# Fitting a nanobody to a tetratricopeptide repeat protein

The surface this nanobody covers is one face of a helix, rich in leucine and methionine and charged at both ends, together with a neighboring patch of aromatic side chains. It belongs to a tetratricopeptide repeat-containing protein from Polaromonas sp. YR568.

Target sequence: MAPGDFYMLGSLQAEMKKIEPAIHSLEHEIQLSLTLSESYYLCSSAIILASLLIEAGDIPEAKKILKLVDPGEGGFIPHVGYKTKVELLARVEEKLKK

Starting nanobody: QVQLQESGGGLVQAGGSLRLSCAASGRISSRGIMGWFRKAPGKEREFVAAILLRRDSIYYADSVKGRFAFSRDNAKNTVYLQMNSLKPEDTAVYYCVAIDFPPRGKGHPGEKYYWGQGTQVTVSS

In silico complex, binder last:
Amino acid sequence: MAPGDFYMLGSLQAEMKKIEPAIHSLEHEIQLSLTLSESYYLCSSAIILASLLIEAGDIPEAKKILKLVDPGEGGFIPHVGYKTKVELLARVEEKLKK
Amino acid sequence: QVQLQESGGGLVQAGGSLRLSCAASGRISSRGIMGWFRKAPGKEREFVAAILLRRDSIYYADSVKGRFAFSRDNAKNTVYLQMNSLKPEDTAVYYCVAIDFPPRGKGHPGEKYYWGQGTQVTVSS
């Protein structure tokens, strides 16, 4: 398996609205990225994964994943468009509403 | 930079068939996707079928599985969508898409989508 393969698959699965498969693929890419110390697919995968987790209501896991994203970074999210870490964190607060 | 040219759309009766073609110019890396999306009035854009180029893996939306067949001709840099057993609900503008996943640089947005102009498919009852 090569860097980026699970990111591409996860992105396609998100385009297909196959949410659970997309989550699994993106988690695999993140683990591979951490093992290889490769940050490009890490950020891209984490942004999509965090967005999927936020919309699924798994806020604790979304916040954990967003810690992997450097300040000022962002990425393209299927069906959503480009979002930064700051924008996704704002969405987290929206979902928490207290 | 990639340019996509669709062809093959038209008007067909329910139960009929059409074959869409999409010729790509320019480079799509082996870490890319080529595929088809469709947009009907009042609906959001819907995934139809795609190939993950590196793995040569083809994926279909559930609504078209068994009726549509995706293929490619690498020599012509062209992908096809054979649409059989067409239904009125398949009526839409069909877009060829190429998705490129370039290596990351700081500030780089990641994947890049290239869209064709679209070709109208109309299925009459």

The binder's CDR1, CDR2 and framework lie over target M8, L9, L12 and M16, while CDR3 reaches target Y7, Y40 and F76. Numbering runs sequentially along each chain, without an antibody scheme. Nothing here is measured: the structures are predicted, and each outcome comes from comparing computed interfaces. Every design is made from the baseline, the best one so far.

## The helix face and its borders

What does L52I+E111A+Y113R do, given that binder L52 rests on target M8, E111 hydrogen-bonds to target Y7 and S11, and Y113 hydrogen-bonds to target E15? Computed binding stays about level, so the baseline stands. I52 moves to target L9 and L12, A111 only grazes Y7, and R113 forms a salt bridge with E15. Gains may offset losses, though the changes cannot be separated.

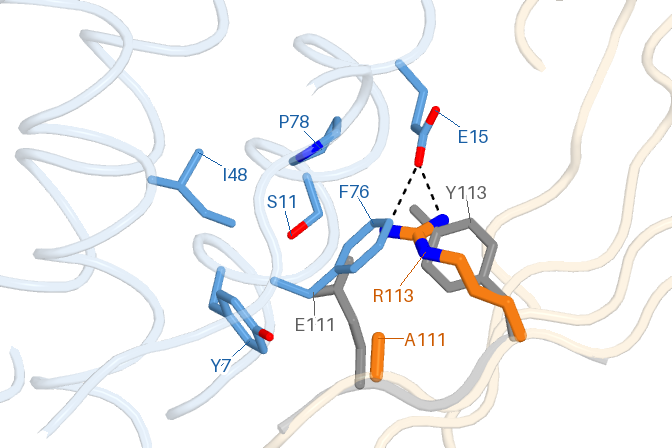
Y113R and E111A beside target Y7, S11, E15 and F76, with old side chains in gray, new ones in orange and target residues in blue. These views use one predicted model apiece and draw its polar contacts as dashes; a bond that most other predictions lack is treated as absent in the text.

Binder Y59 lies across target L9, L12 and M16; how does Y59W fare? It ranks far worse and is dropped. The prediction finds no reliable placement for the binder, which suggests that the larger indole does not fit where tyrosine sits.

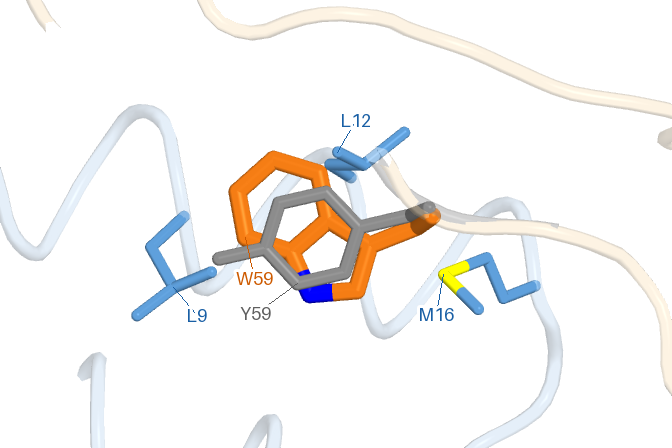
Y59W laid onto the baseline's pose, with target L9, L12 and M16.

What about A50L, where the binder's alanine just reaches target L12? Computed binding falls sharply, and alanine stays. The complex has no dependable pose. The gap above L12 is probably too shallow for leucine.

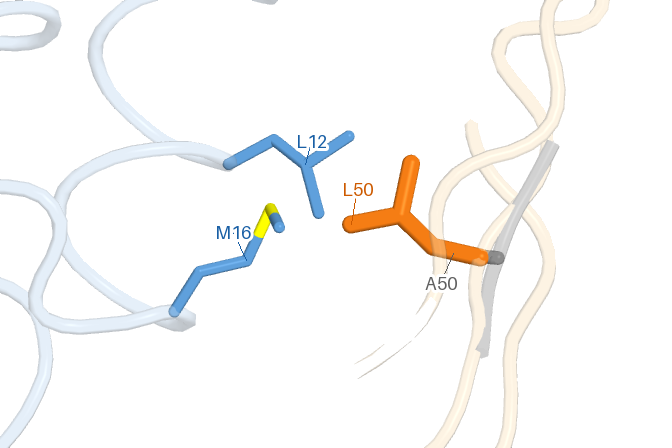
A50L superimposed on the baseline's pose, next to target L12 and M16.

Binder P103 brushes target Y40, so what follows from P103I? The ranking hardly moves, and the change is set aside. Isoleucine makes no lasting contact with the target, so its hydrophobic surface seems to go unused.

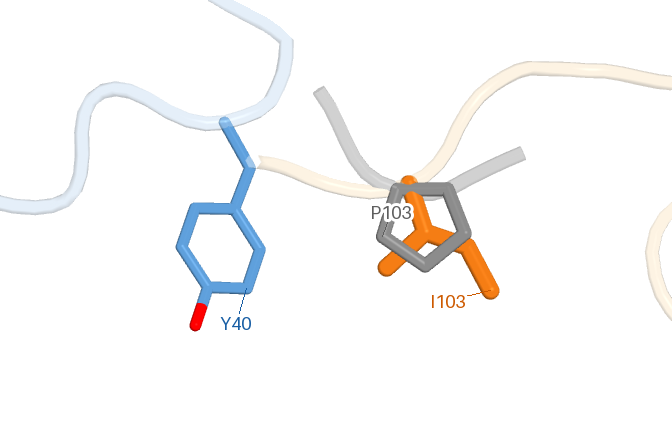
P103I near target Y40.

How does F101Y+R104L+E111A compare, when binder F101 covers target Y7, M8 and S11, R104 leans on Y40, and E111 bonds to Y7 and S11? It is predicted to bind about as well, and the baseline is kept. Y101 retains the ring's contacts and adds a hydrogen bond to S11, L104 only skims Y40, and A111 touches target F76. The new hydroxyl may partly replace the glutamate's lost bonds.

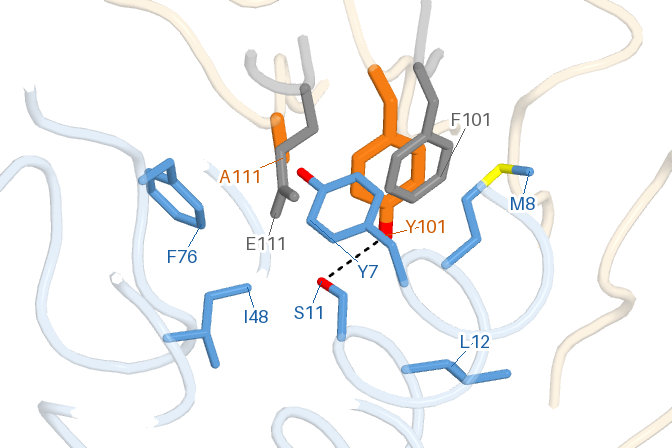
F101Y and E111A with target Y7, M8, S11 and F76.

What happens with I33W, at a CDR1 position that sits on target L12? The change is computed to be roughly neutral and is not adopted. Tryptophan reaches both L12 and target E15, but binder E111 loses its bond to S11, perhaps canceling the extra packing.

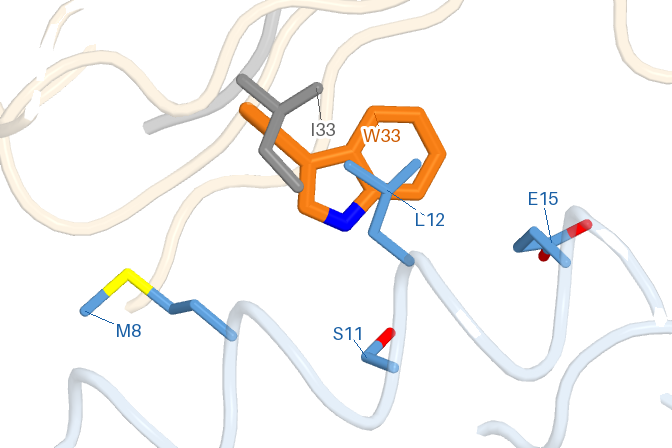
I33W alongside target M8, S11, L12 and E15.

## The aromatic patch and the start of the helix

Binder E111 bonds to target Y7 and S11 and lies against F76; what does E111Q do? It ranks better and becomes the baseline. Q111 keeps the F76 contact and makes a backbone hydrogen bond with Y7. Binder P109 gains a backbone-to-backbone bond with F76, and P103 meets target Y41. A neutral amide is cheaper to shield from water than a carboxylate, which may let CDR3 settle against the target's strand.

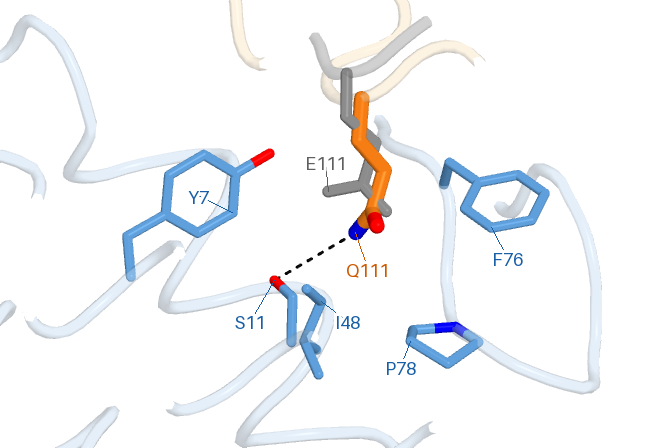
E111Q among target Y7, S11, I48 and F76.

What comes of R54G+G105S+Y113W, where binder R54 forms a salt bridge with target D5, G105 lightly meets S39 and Y40, and Y113 engages E15 and F76? The design is predicted to bind far worse and is discarded. No trustworthy pose emerges. A lost charge pair or crowding by either larger residue could be responsible.

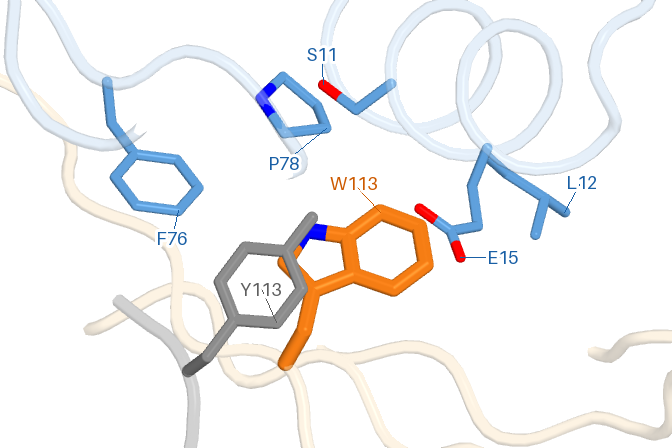
Y113W with target S11, E15, F76 and P78.

In this baseline, binder R31 hydrogen-bonds to target Y41 and the backbone of P3, and touches M8. How does R31I turn out? Computed binding goes up, and the change is carried forward. I31 has no steady partner on the target, while binder R54 takes over the bond to P3. Removing one of several arginines from this area may let R54 sit better, but the contacts alone do not explain the gain.

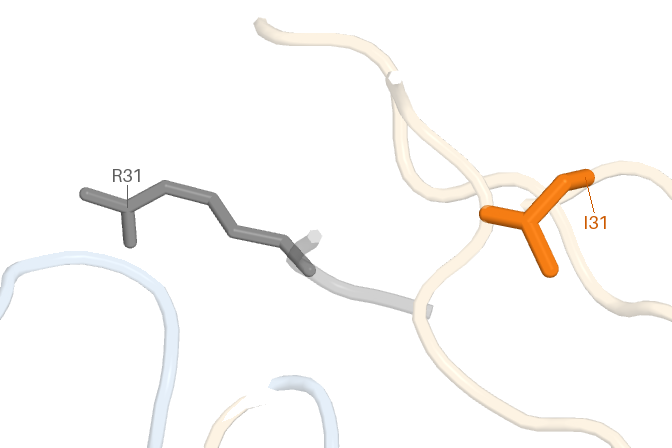
R31I, with the earlier binder laid onto the new pose and no target residue close enough to draw.

What is the effect of P102D+P103E+Y113F, given that binder P102 grazes target Y41, P103 rests on it, and Y113 bonds to E15? It is computed to be strongly unfavorable, leaving the baseline in place. Neither acid holds a target contact, and F113 keeps its packing but lacks the hydroxyl for E15. The pose shifts, breaking the backbone bonds from P109 to F76 and from Q111 to Y7. The prolines may have shaped the loop, although the missing hydroxyl could matter too.

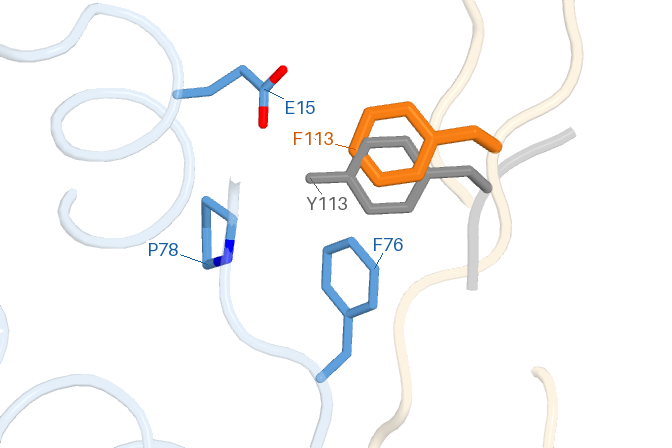
Y113F beside target E15, F76 and P78.

Binder I33 touches target L12, R104 touches Y40, and Q111 bonds to Y7; where does I33W+R104Y+Q111V rank? Far worse, so it is not kept. W33 adds contact with target E15, and Y104 lies on Y40 and C43 and bonds to E73. However, V111 makes no bond to Y7, and both the P109 bond to F76 and the salt bridge from binder E44 to target K17 disappear. Since I33W alone was neutral earlier, valine is a plausible cause, though not an isolated one.

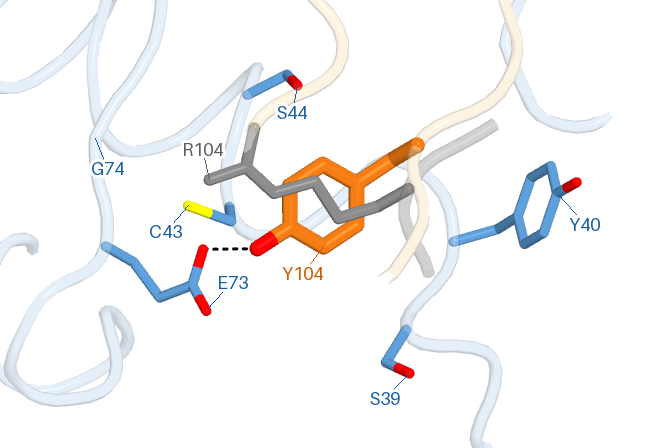
R104Y with target Y40, C43 and E73.

## CDR2 on the hydrophobic ridge

What does L52I do alone, with binder L52 now on target M8 and L9? Computed binding is essentially unchanged, and leucine remains. Isoleucine contacts L9 and L12 instead, and the E44 salt bridge to K17 drops out. One aliphatic contact appears to substitute for another.

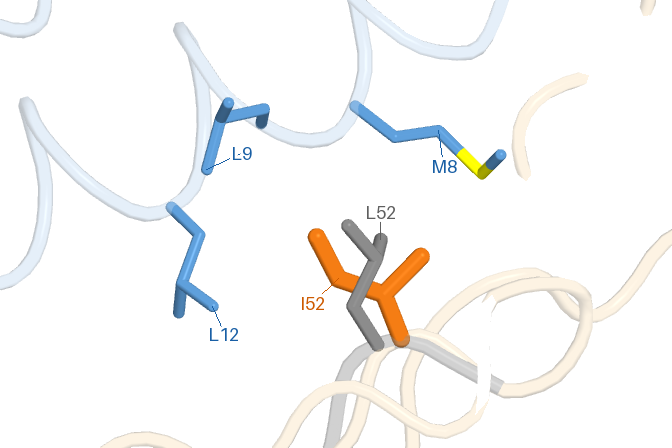
L52I over target M8, L9 and L12.

And L52F, which puts a ring where leucine meets M8 and L9? This design ranks far worse and is rejected. Phenylalanine lies on target D5 and M8, binder R55 loses its contact with D5, and P109 loses its hold on target F76 and Y82. The rigid ring probably nudges the binder enough to disturb CDR3.

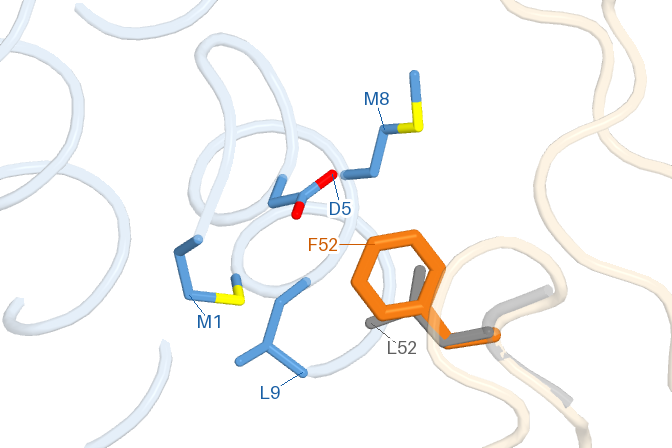
L52F near target M1, D5, M8 and L9.

## CDR3 between Y7 and F76

Binder Q111 hydrogen-bonds to target Y7 and rests on F76; what if Q111E restores the original residue? Computed binding goes down, so glutamine stays. The glutamate bonds to target S11 instead, and P109 lets go of F76 and Y82. This mirrors E111Q and supports the idea that the site prefers the uncharged amide.

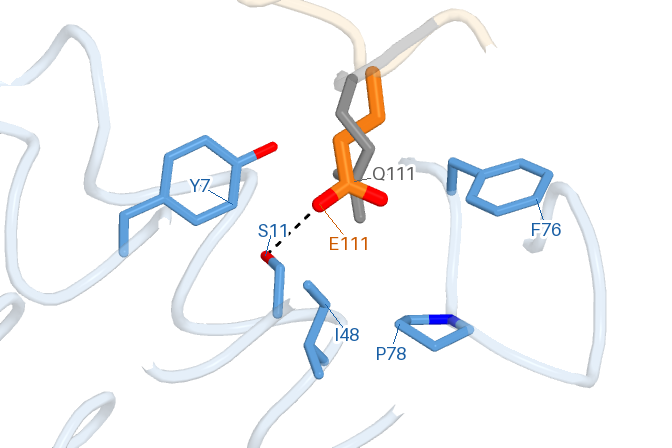
Q111E with target Y7, S11 and F76.

How does Q111L fare in place of the same contacts with Y7 and F76? It is predicted to bind worse and is left behind. Leucine nestles against target Y7, S11, F76 and P78, but the hydrogen bonding to Y7 is gone and P109 again loses F76 and Y82. Neutrality alone seems insufficient, and glutamine's polar group probably helps position the loop.

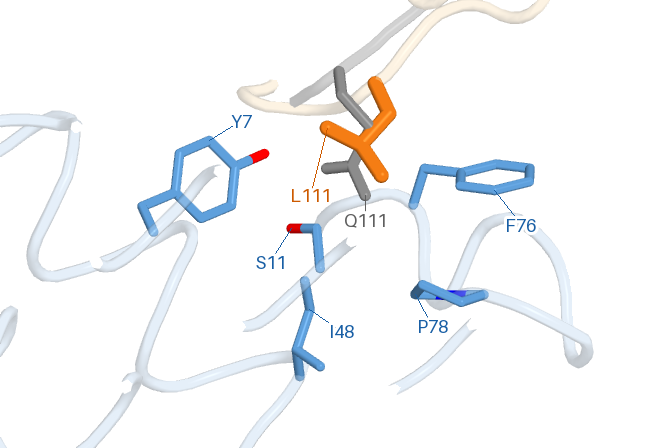
Q111L among target Y7, S11, F76 and P78.

## Across CDR2 and CDR3

What results from L52M+Y59R+Y113D, when binder L52 covers target M8 and L9, Y59 spans L9, L12 and M16, and Y113 bonds to E15? Computed binding drops steeply, and the baseline holds. M52 reaches M8, L9 and L12, but R59 retains only M16, and D113 puts a negative charge beside E15. The salt bridge from binder D62 to target K18 is also lost. Repulsion and poorer cover of the hydrophobic ridge are both likely contributors.

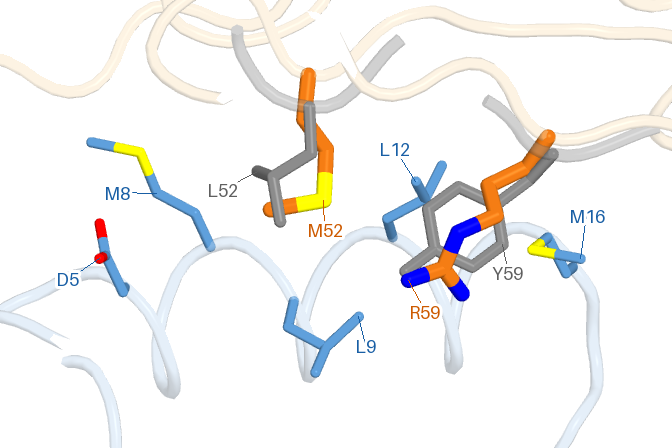
L52M and Y59R along target M8, L9, L12 and M16.

Binder S57 and K106 have no stable target contacts, while P109 bonds to the backbone of target F76 and touches Y82. What does S57E+K106S+P109V do? It is computed to be favorable, and all three changes join the baseline. E57 and S106 remain free of the target, and V109 rests on target G74. Binder R104 gains a salt bridge with target D70, and G110 a backbone hydrogen bond to S44. Replacing proline may let the loop trade its F76 bond for these, but no single change can be credited.

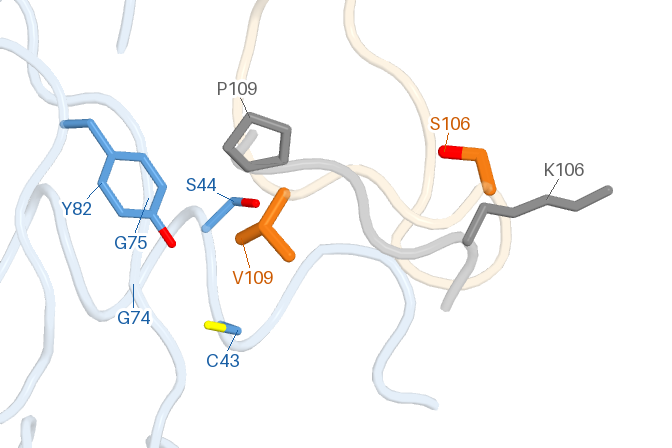
P109V and K106S with target S44, G74 and Y82.

What about D56G, at a binder position with no regular target contact? It ranks about the same, and aspartate is retained. Glycine likewise finds no partner. Elsewhere, binder L52 gains contact with target L12 and E44 loses its bridge to K17. This side chain appears to contribute little.

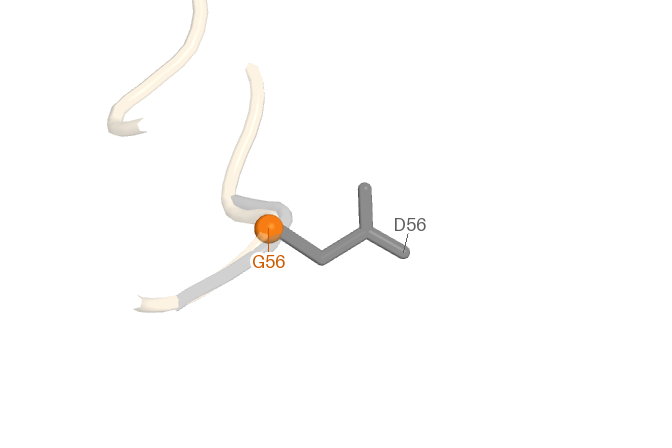
D56G, with no target residue near enough to be shown.

## The whole interface

The best design carries R31I+S57E+K106S+P109V+E111Q. It ranks far better than the start, and its interface is predicted with confidence.

Its sequence: QVQLQESGGGLVQAGGSLRLSCAASGRISSIGIMGWFRKAPGKEREFVAAILLRRDEIYYADSVKGRFAFSRDNAKNTVYLQMNSLKPEDTAVYYCVAIDFPPRGSGHVGQKYYWGQGTQVTVSS

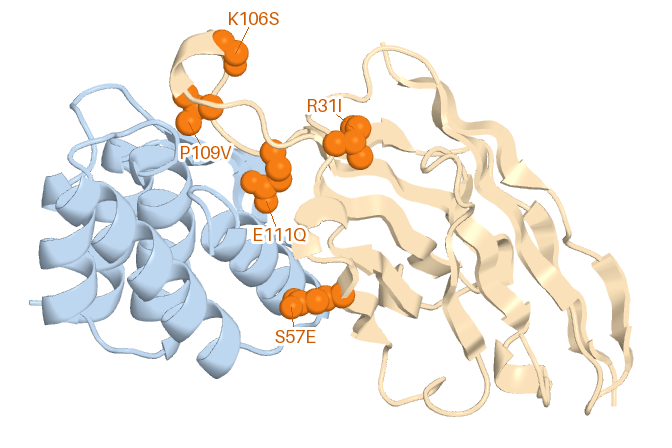
The final complex, with the target in pale blue, the binder in pale orange and side chains that differ from the start as orange spheres.

On the ridge of target M8, L9, L12 and M16, the predictions favor closely fitted hydrophobic cover from binder I33, F47, L52, Y59 and F101. Size matters: position 52 accepts leucine or isoleucine and 33 tolerates tryptophan, but leucine at 50, phenylalanine at 52 and tryptophan at 59 are each strongly disfavored.

Around the ridge, the favored design pairs binder R54 with target D5, E44 with K17 and D62 with K18, and Y113 hydrogen-bonds to E15. These pairings were never tested singly, but an acid facing E15 looks best avoided. Binder position 31 needs no direct contact, and ranks better as isoleucine than as arginine.

At the aromatic patch, the clearest predicted preference is for glutamine at binder 111, between target Y7 and F76, over either glutamate or leucine. Binder P103 and R104 cover the Y40 and Y41 loop, with R104 also pairing with target D70 and E73, while V109 and G110 meet G74 and S44. Overall, the predictions favor keeping the snug fit on the helix, avoiding extra bulk in CDR2, and placing a neutral, hydrogen-bonding side chain beside target Y7.